# Designing a minibinder for a mycobacterial nitroreductase

The target is a nitroreductase/quinone reductase family protein from *Mycobacterium* sp.

Target sequence: MGPSGAATLEVRGHKSGRIVSFPVVVADYQGERYLVSMLGPKANWVRNLRADNRGVLVRGRREEVTLVEDESDKRAAILRRYLELAPGARPFFTIDRRAPLDDFARIVDQYPVFRVA

Starting binder sequence: GELEDIVEMIEAEMPNPEDDKDLYKKVVKKLKKILKKFGVKDEKEINKIVKKFEKRIDDLDKEYN

The predicted pose of the binder on its target:
Amino acid sequence: MGPSGAATLEVRGHKSGRIVSFPVVVADYQGERYLVSMLGPKANWVRNLRADNRGVLVRGRREEVTLVEDESDKRAAILRRYLELAPGARPFFTIDRRAPLDDFARIVDQYPVFRVA
Amino acid sequence: GELEDIVEMIEAEMPNPEDDKDLYKKVVKKLKKILKKFGVKDEKEINKIVKKFEKRIDDLDKEYN
């Protein structure tokens, strides 16, 4: 199994305290793995992770992970890589996956990025 | 399959419309385009799927939060 692609993420719901489970696309960049919210900062799983950043990443095997929000300049490249890997997310971006990094740098605040540690 | 995973990803991210009504409208429009991209061409079937999604909105908070 490669480092990128479809997976399931399990995290604690910030209202219920129950474990919630949903598909994600893992984006690989410079030896690290990342998750991206395509709907933005108010997304349910973003709010959950900001309250409790521990989760389980499931792709064949279960892996306990910590999801650390990335606020660095790497986010532009991570977003572009994510769009290469997640065709279903493309309609939620106004920028094509082939656009220069400067275009992605202008929109990084719209799309939270979490590093899988 | 892939379409079901995309819809579930949308549902897992979609906040309560009270938190962002403009996002909700945008997502509904995009859902229609996604369905067409994945071969659902019949407008009646598209509208049925969208209506089902809209009816689930209150349940999504319980399911994903």

All structures and binding outcomes here come from prediction, not from measurement.

## Variant 1

What does M9→V + N65→Y do to the starting binder, the initial template?

Predicted binding is reduced. In helix 1, the smaller valine still rests on target P23 and M38. At the binder's tip, tyrosine trades packing on target N44 for H14 and R47. Binder E13 also loses its hydrogen bond to target W45, which may contribute to the decline.

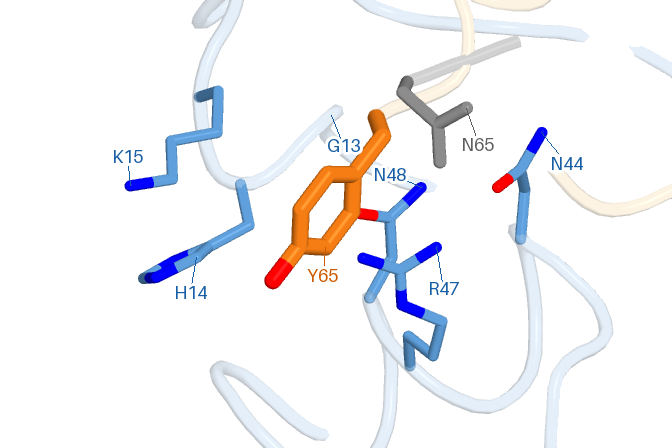
N65→Y beside target H14, K15, N44 and R47, with the old side chain gray, the new one orange and target residues blue. In every panel, a dashed line is a polar contact in that particular model; some don't hold up in repeat predictions, and the text doesn't count them.

## Variant 2

How does N16→S + D19→E, in the loop after helix 1, fare?

Predicted binding is improved, and this variant becomes the template. Neither residue at position 16 touches the target steadily, while both acids at 19 form a salt bridge with target R47. Glutamate's longer reach may suit that pairing, but neither substitution is tested alone.

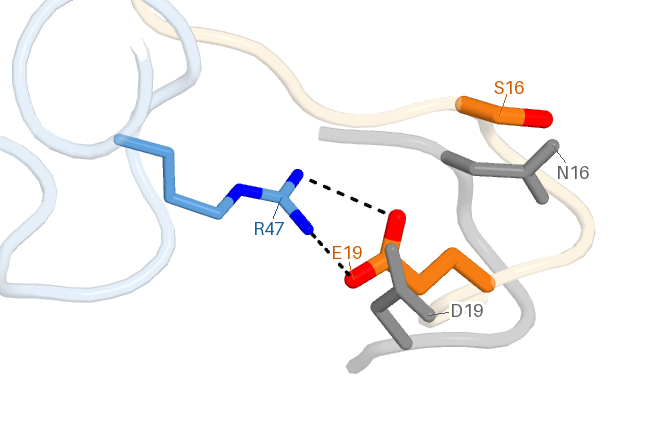
N16→S + D19→E, shown with target R47.

## Variant 3

What happens with A12→G in helix 1 + V27→I in helix 2?

The pair is predicted to be damaging. Without alanine's methyl group, position 12 only grazes target F22. Isoleucine keeps valine's contact with target L39 but loses F92, so both sites give up hydrophobic packing.

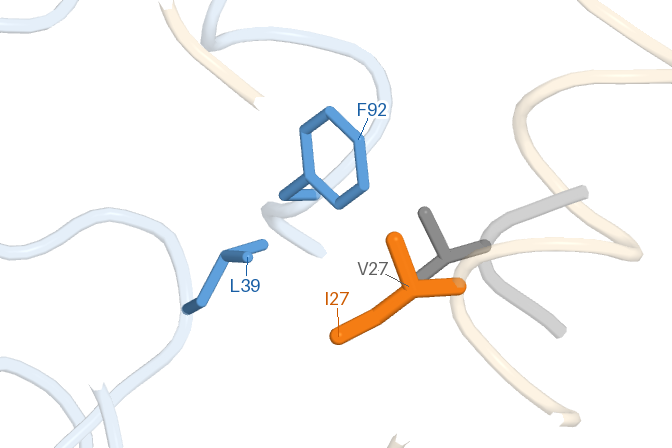
V27→I beside target L39 and F92.

## Variant 4

And if the combination is A12→G + Y64→F?

Predicted binding is reduced. Glycine again loosens the contact with target F22. In helix 3, phenylalanine lacks tyrosine's hydroxyl and moves from target R18 to V20, while its backbone loses a hydrogen bond to target S16. Either substitution could be responsible.

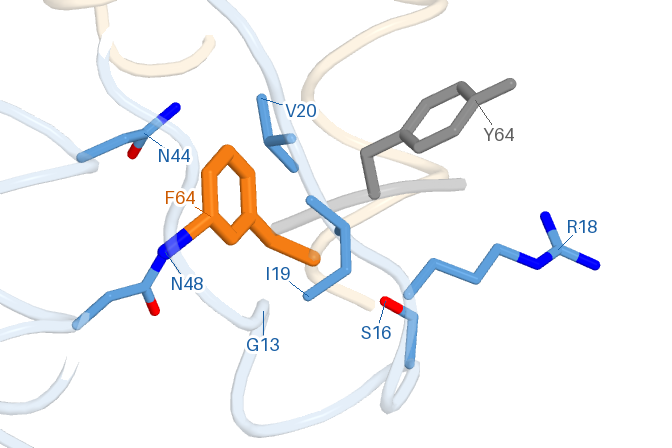
Y64→F among target S16, R18 and V20.

## Variant 5

How does the template respond to E13→N + Y64→F?

This combination is predicted to be damaging. Binder E13, in helix 1, hydrogen-bonds to target S37, W45 and the backbone of M38 and L39. The shorter asparagine leaves the S37–L39 loop for target F22 and W45, a plausible cost. Binder F64 keeps tyrosine's contacts and adds target V20.

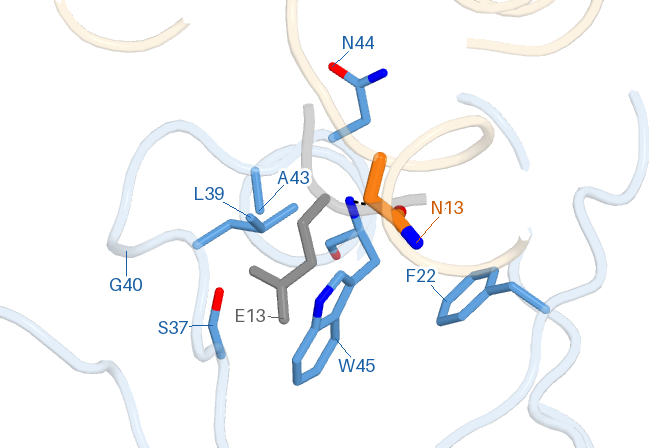
E13→N near target F22, S37, L39 and W45.

## Variant 6

What comes of E13→S + L60→M + E63→D?

Predicted binding is reduced. Serine hydrogen-bonds to target W45 but seems too short to retain glutamate's bonds to the S37–L39 loop. In helix 3, methionine only brushes target V20, as leucine did, and position 63 switches its backbone hydrogen bond from target R18 to S16.

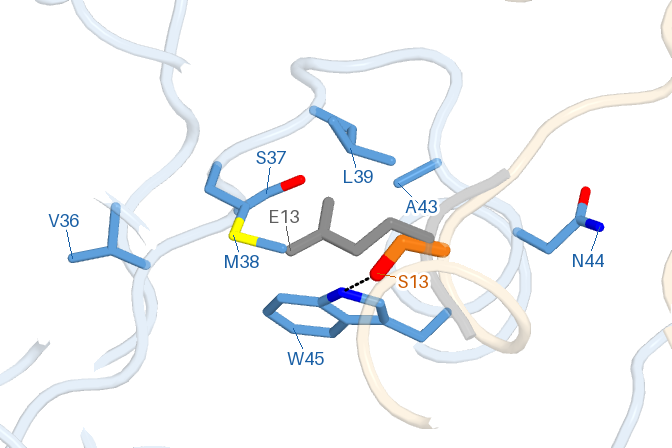
E13→S beside target S37, M38, L39 and W45.

## Variant 7

What is the effect of P15→F + E19→K in the loop, together with K30→N in helix 2?

The set is predicted to be severely damaging. Lysine at 19 replaces the salt bridge to target R47 with neighboring positive charges, the likeliest cause. Phenylalanine gains packing on target K42 but removes proline's restraint on the loop. Asparagine preserves the contacts with target P91 and F92.

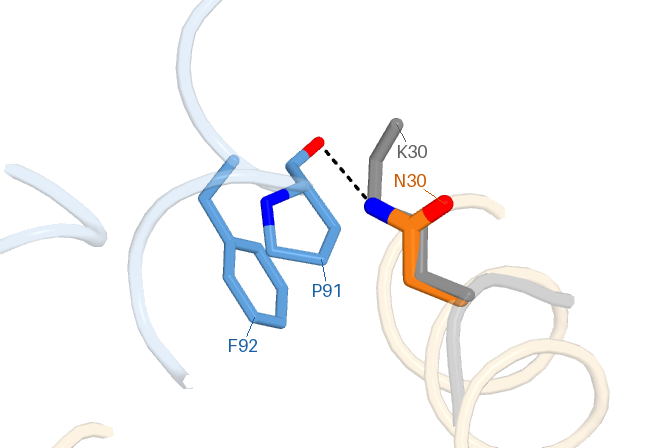
K30→N against target P91 and F92.

## Variant 8

What does E13→Q do by itself?

Predicted binding is reduced. Glutamine has glutamate's length without its charge. It still hydrogen-bonds to the backbone of target M38 and L39, but no longer to S37 or W45. Reach alone apparently does not suffice: the polar group must also find its partners.

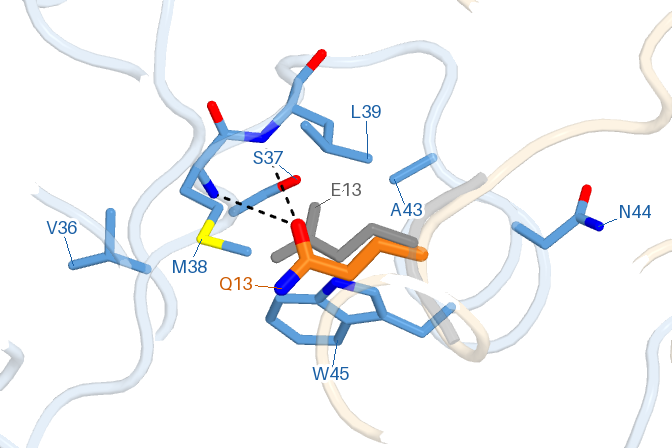
E13→Q among target S37, M38, L39 and W45.

## Variant 9

How does V27→I + Y64→F turn out?

Predicted binding is sharply reduced. Isoleucine touches target L39 and F92, just as valine does. Binder F64 leaves target S16 and R18 to lie on F22, with a backbone hydrogen bond to N48. These contacts do not reveal which substitution is costly.

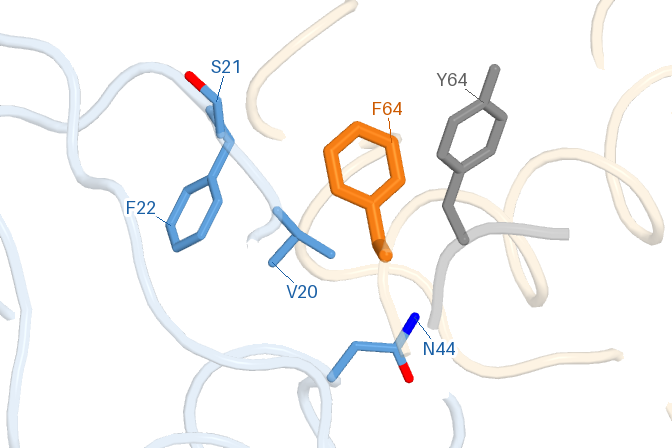
Y64→F near target V20 and F22, with the old binder laid onto the new pose.

## Variant 10

What about M9→I + E63→Q + Y64→F?

The trio is predicted to be tolerated, with no clear gain, so the template stays. Isoleucine keeps target P23 and exchanges V25 and M38 for V24. Glutamine loses the backbone hydrogen bond to target R18, and phenylalanine settles on V20. These changes may each matter little, or they may offset one another.

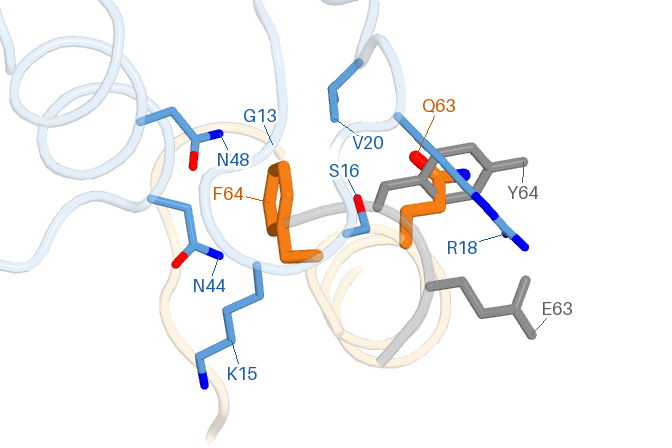
E63→Q + Y64→F beside target S16, R18 and V20.

## Variant 11

What follows from A12→G + E13→N + K30→T?

Predicted binding is improved, making this the new template. Here asparagine packs on target M38 and L39 and hydrogen-bonds to W45 and the M38 backbone. Glycine skims target F22, while threonine keeps F92 but lets go of P91.

A12→G and E13→N each appeared in less successful variants. Together, glycine may let the shorter asparagine approach the target loop, although K30→T could also account for the gain.

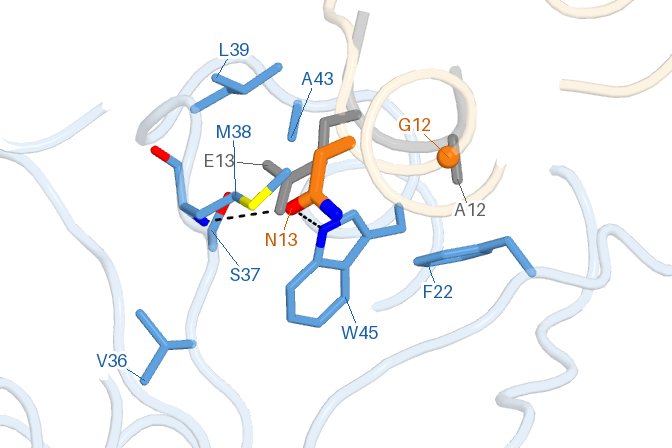
A12→G + E13→N near target F22, M38, L39 and W45.

## Variant 12

What does Y64→F do alone on this template?

It is predicted to be advantageous and is carried forward. The ring leaves target R18 and nestles among V11, G13, V20, N44, W45 and N48. Dropping the hydroxyl probably makes it easier to bury there. Binder S16 and D61 also gain hydrogen bonds to target N44. Earlier F64 variants never filled this site, suggesting that the benefit depends on the rest of the binder.

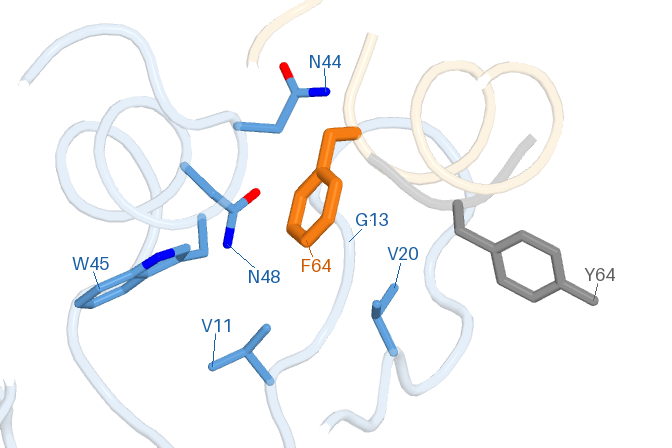
Y64→F among target V11, G13, V20, N44, W45 and N48, with the old binder laid onto the new pose.

## Variant 13

How does V27→I fare on its own?

Predicted binding is greatly reduced. Both side chains pack on target L39 and F92, so local contacts do not explain the drop. Elsewhere, binder M14 loses target L39 and binder D61 loses its hydrogen bond to target N44. The extra carbon may disturb how the binder sits.

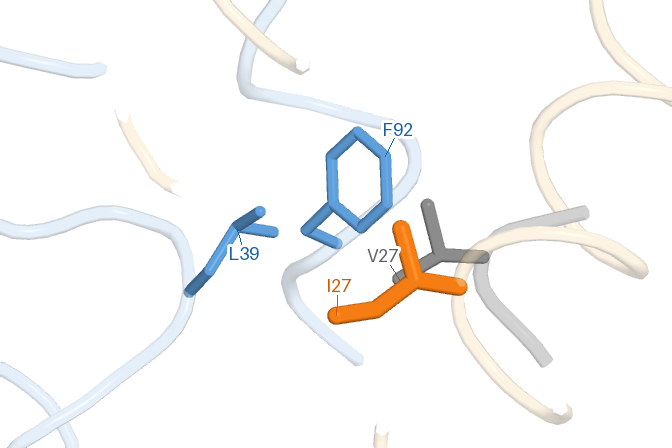
V27→I with target L39 and F92.

## Variant 14

What results from M14→A + K21→P + V27→I?

The combination is predicted to be highly damaging. In the binder's loop, alanine hardly reaches target L39, where methionine packed, and in helix 2 isoleucine loses target F92. Position 21 has no lasting target contact either way, though proline could alter that helix. V27→I is already costly alone, so the other effects remain uncertain.

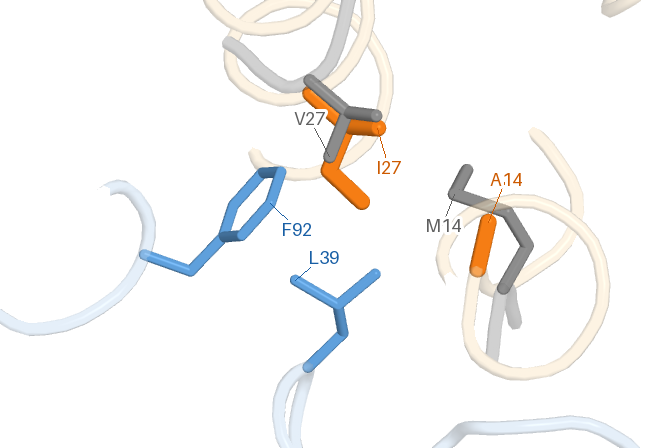
M14→A + V27→I near target L39 and F92.

## Variant 15

What happens with M14→A alone?

Predicted binding is markedly reduced. The backbone still hydrogen-bonds to target N44, but the side chain no longer packs on L39. Binder P15 also loses target K42, and binder V27 loses target F92. Methionine's long hydrophobic chain appears to support the neighboring contacts as well as its own.

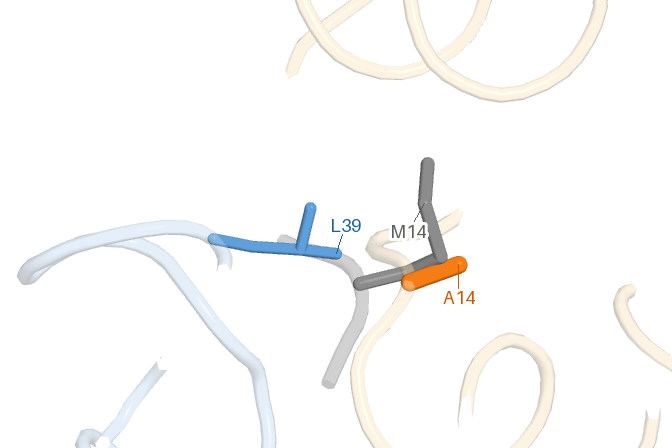
M14→A beside target L39.

## Variant 16

How does L23→K in helix 2 compare?

Predicted binding is essentially unchanged, and the template keeps leucine. Leucine only grazes target L39, whereas lysine hydrogen-bonds to its backbone. Binder S16 meanwhile loses its bond to target N44, so the new contact may be offset.

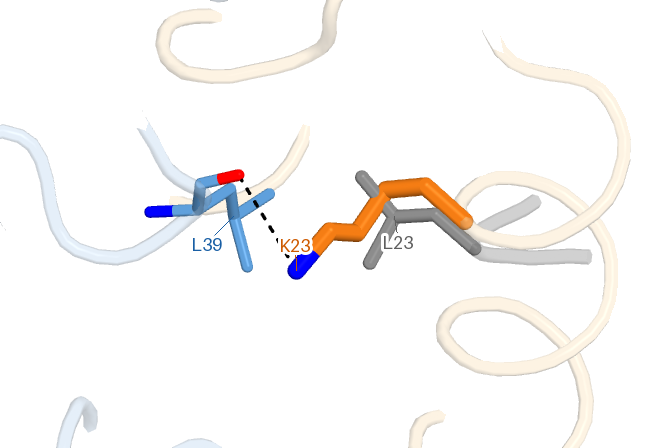
L23→K next to target L39.

## Variant 17

What does M14→A + V27→I do with K21 left in place?

This pair is predicted to be strongly damaging, like each substitution alone. Position 14 loses target L39, position 27 loses target F92, and the binder shifts. Its M9 moves from target P23 and G88 to F22 and W45. Enlarging one hydrophobic side chain evidently does not compensate for shrinking the other.

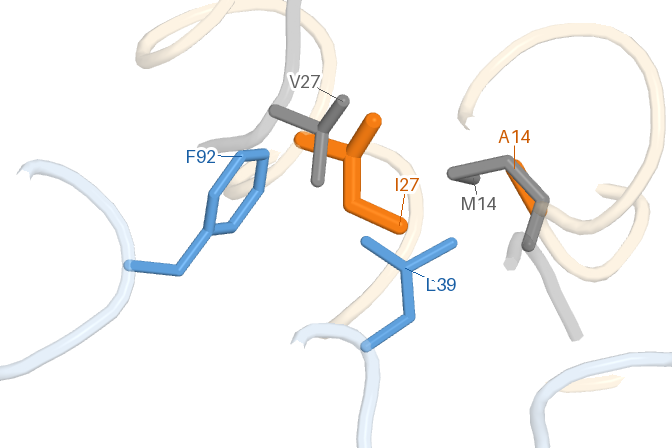
M14→A + V27→I, shown with target L39 and F92.

## Variant 18

What is the effect of D20→E in the binder's loop?

Predicted binding is steeply reduced. Aspartate has no stable target contact, while the longer glutamate packs on target K42 and forms a salt bridge with it. However, binder M14 loses target L39, and hydrogen bonds from binder S16 and E63 disappear. Reaching K42 may pull the loop away from more valuable contacts.

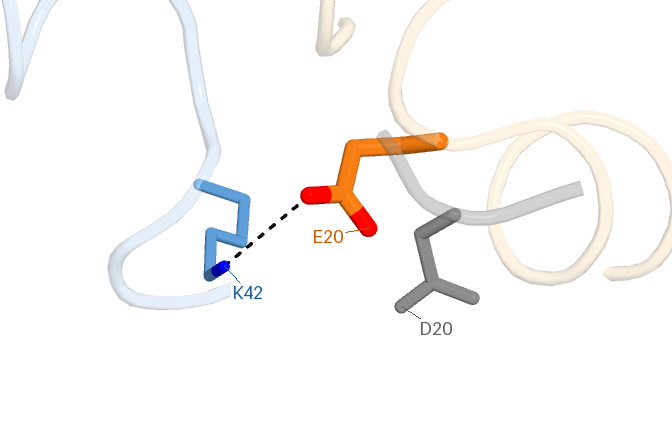
D20→E beside target K42.

## What this target wants

The best design is variant 12, which carries A12→G + E13→N + N16→S + D19→E + K30→T + Y64→F. Its predicted binding is greatly improved over the start, and its interface is modelled with confidence.

Final binder sequence: GELEDIVEMIEGNMPSPEEDKDLYKKVVKTLKKILKKFGVKDEKEINKIVKKFEKRIDDLDKEFN

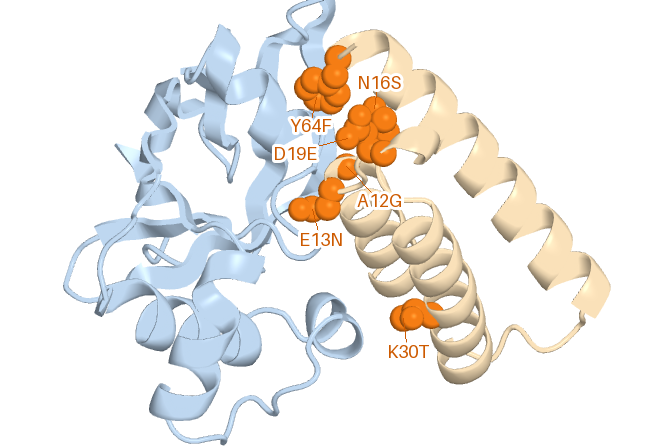
The final complex, with the target pale blue, the binder pale orange and side chains that differ from the start as orange spheres.

The predictions favor hydrophobic cover for target P23, M38, L39, P91 and F92, supplied by binder M9, I10, M14, V27 and I34. The clearest preferences are a long side chain at 14 and a compact valine at 27. On the final template, phenylalanine at 64 fills the site around target V11, V20 and W45.

They also favor a polar residue at binder position 13 that hydrogen-bonds to target W45 while staying against M38 and L39: glutamate in the starting context, or asparagine alongside binder G12 and T30. An acid at 19 suits target R47, and binder S16, D61 and N65 provide polar partners for target N44.

The predictions argue against alanine at 14, isoleucine at 27, glutamate at 20, glutamine in place of E13 and, less directly, a positive charge at 19. An added salt bridge or hydrogen bond is worth judging by the contacts it displaces.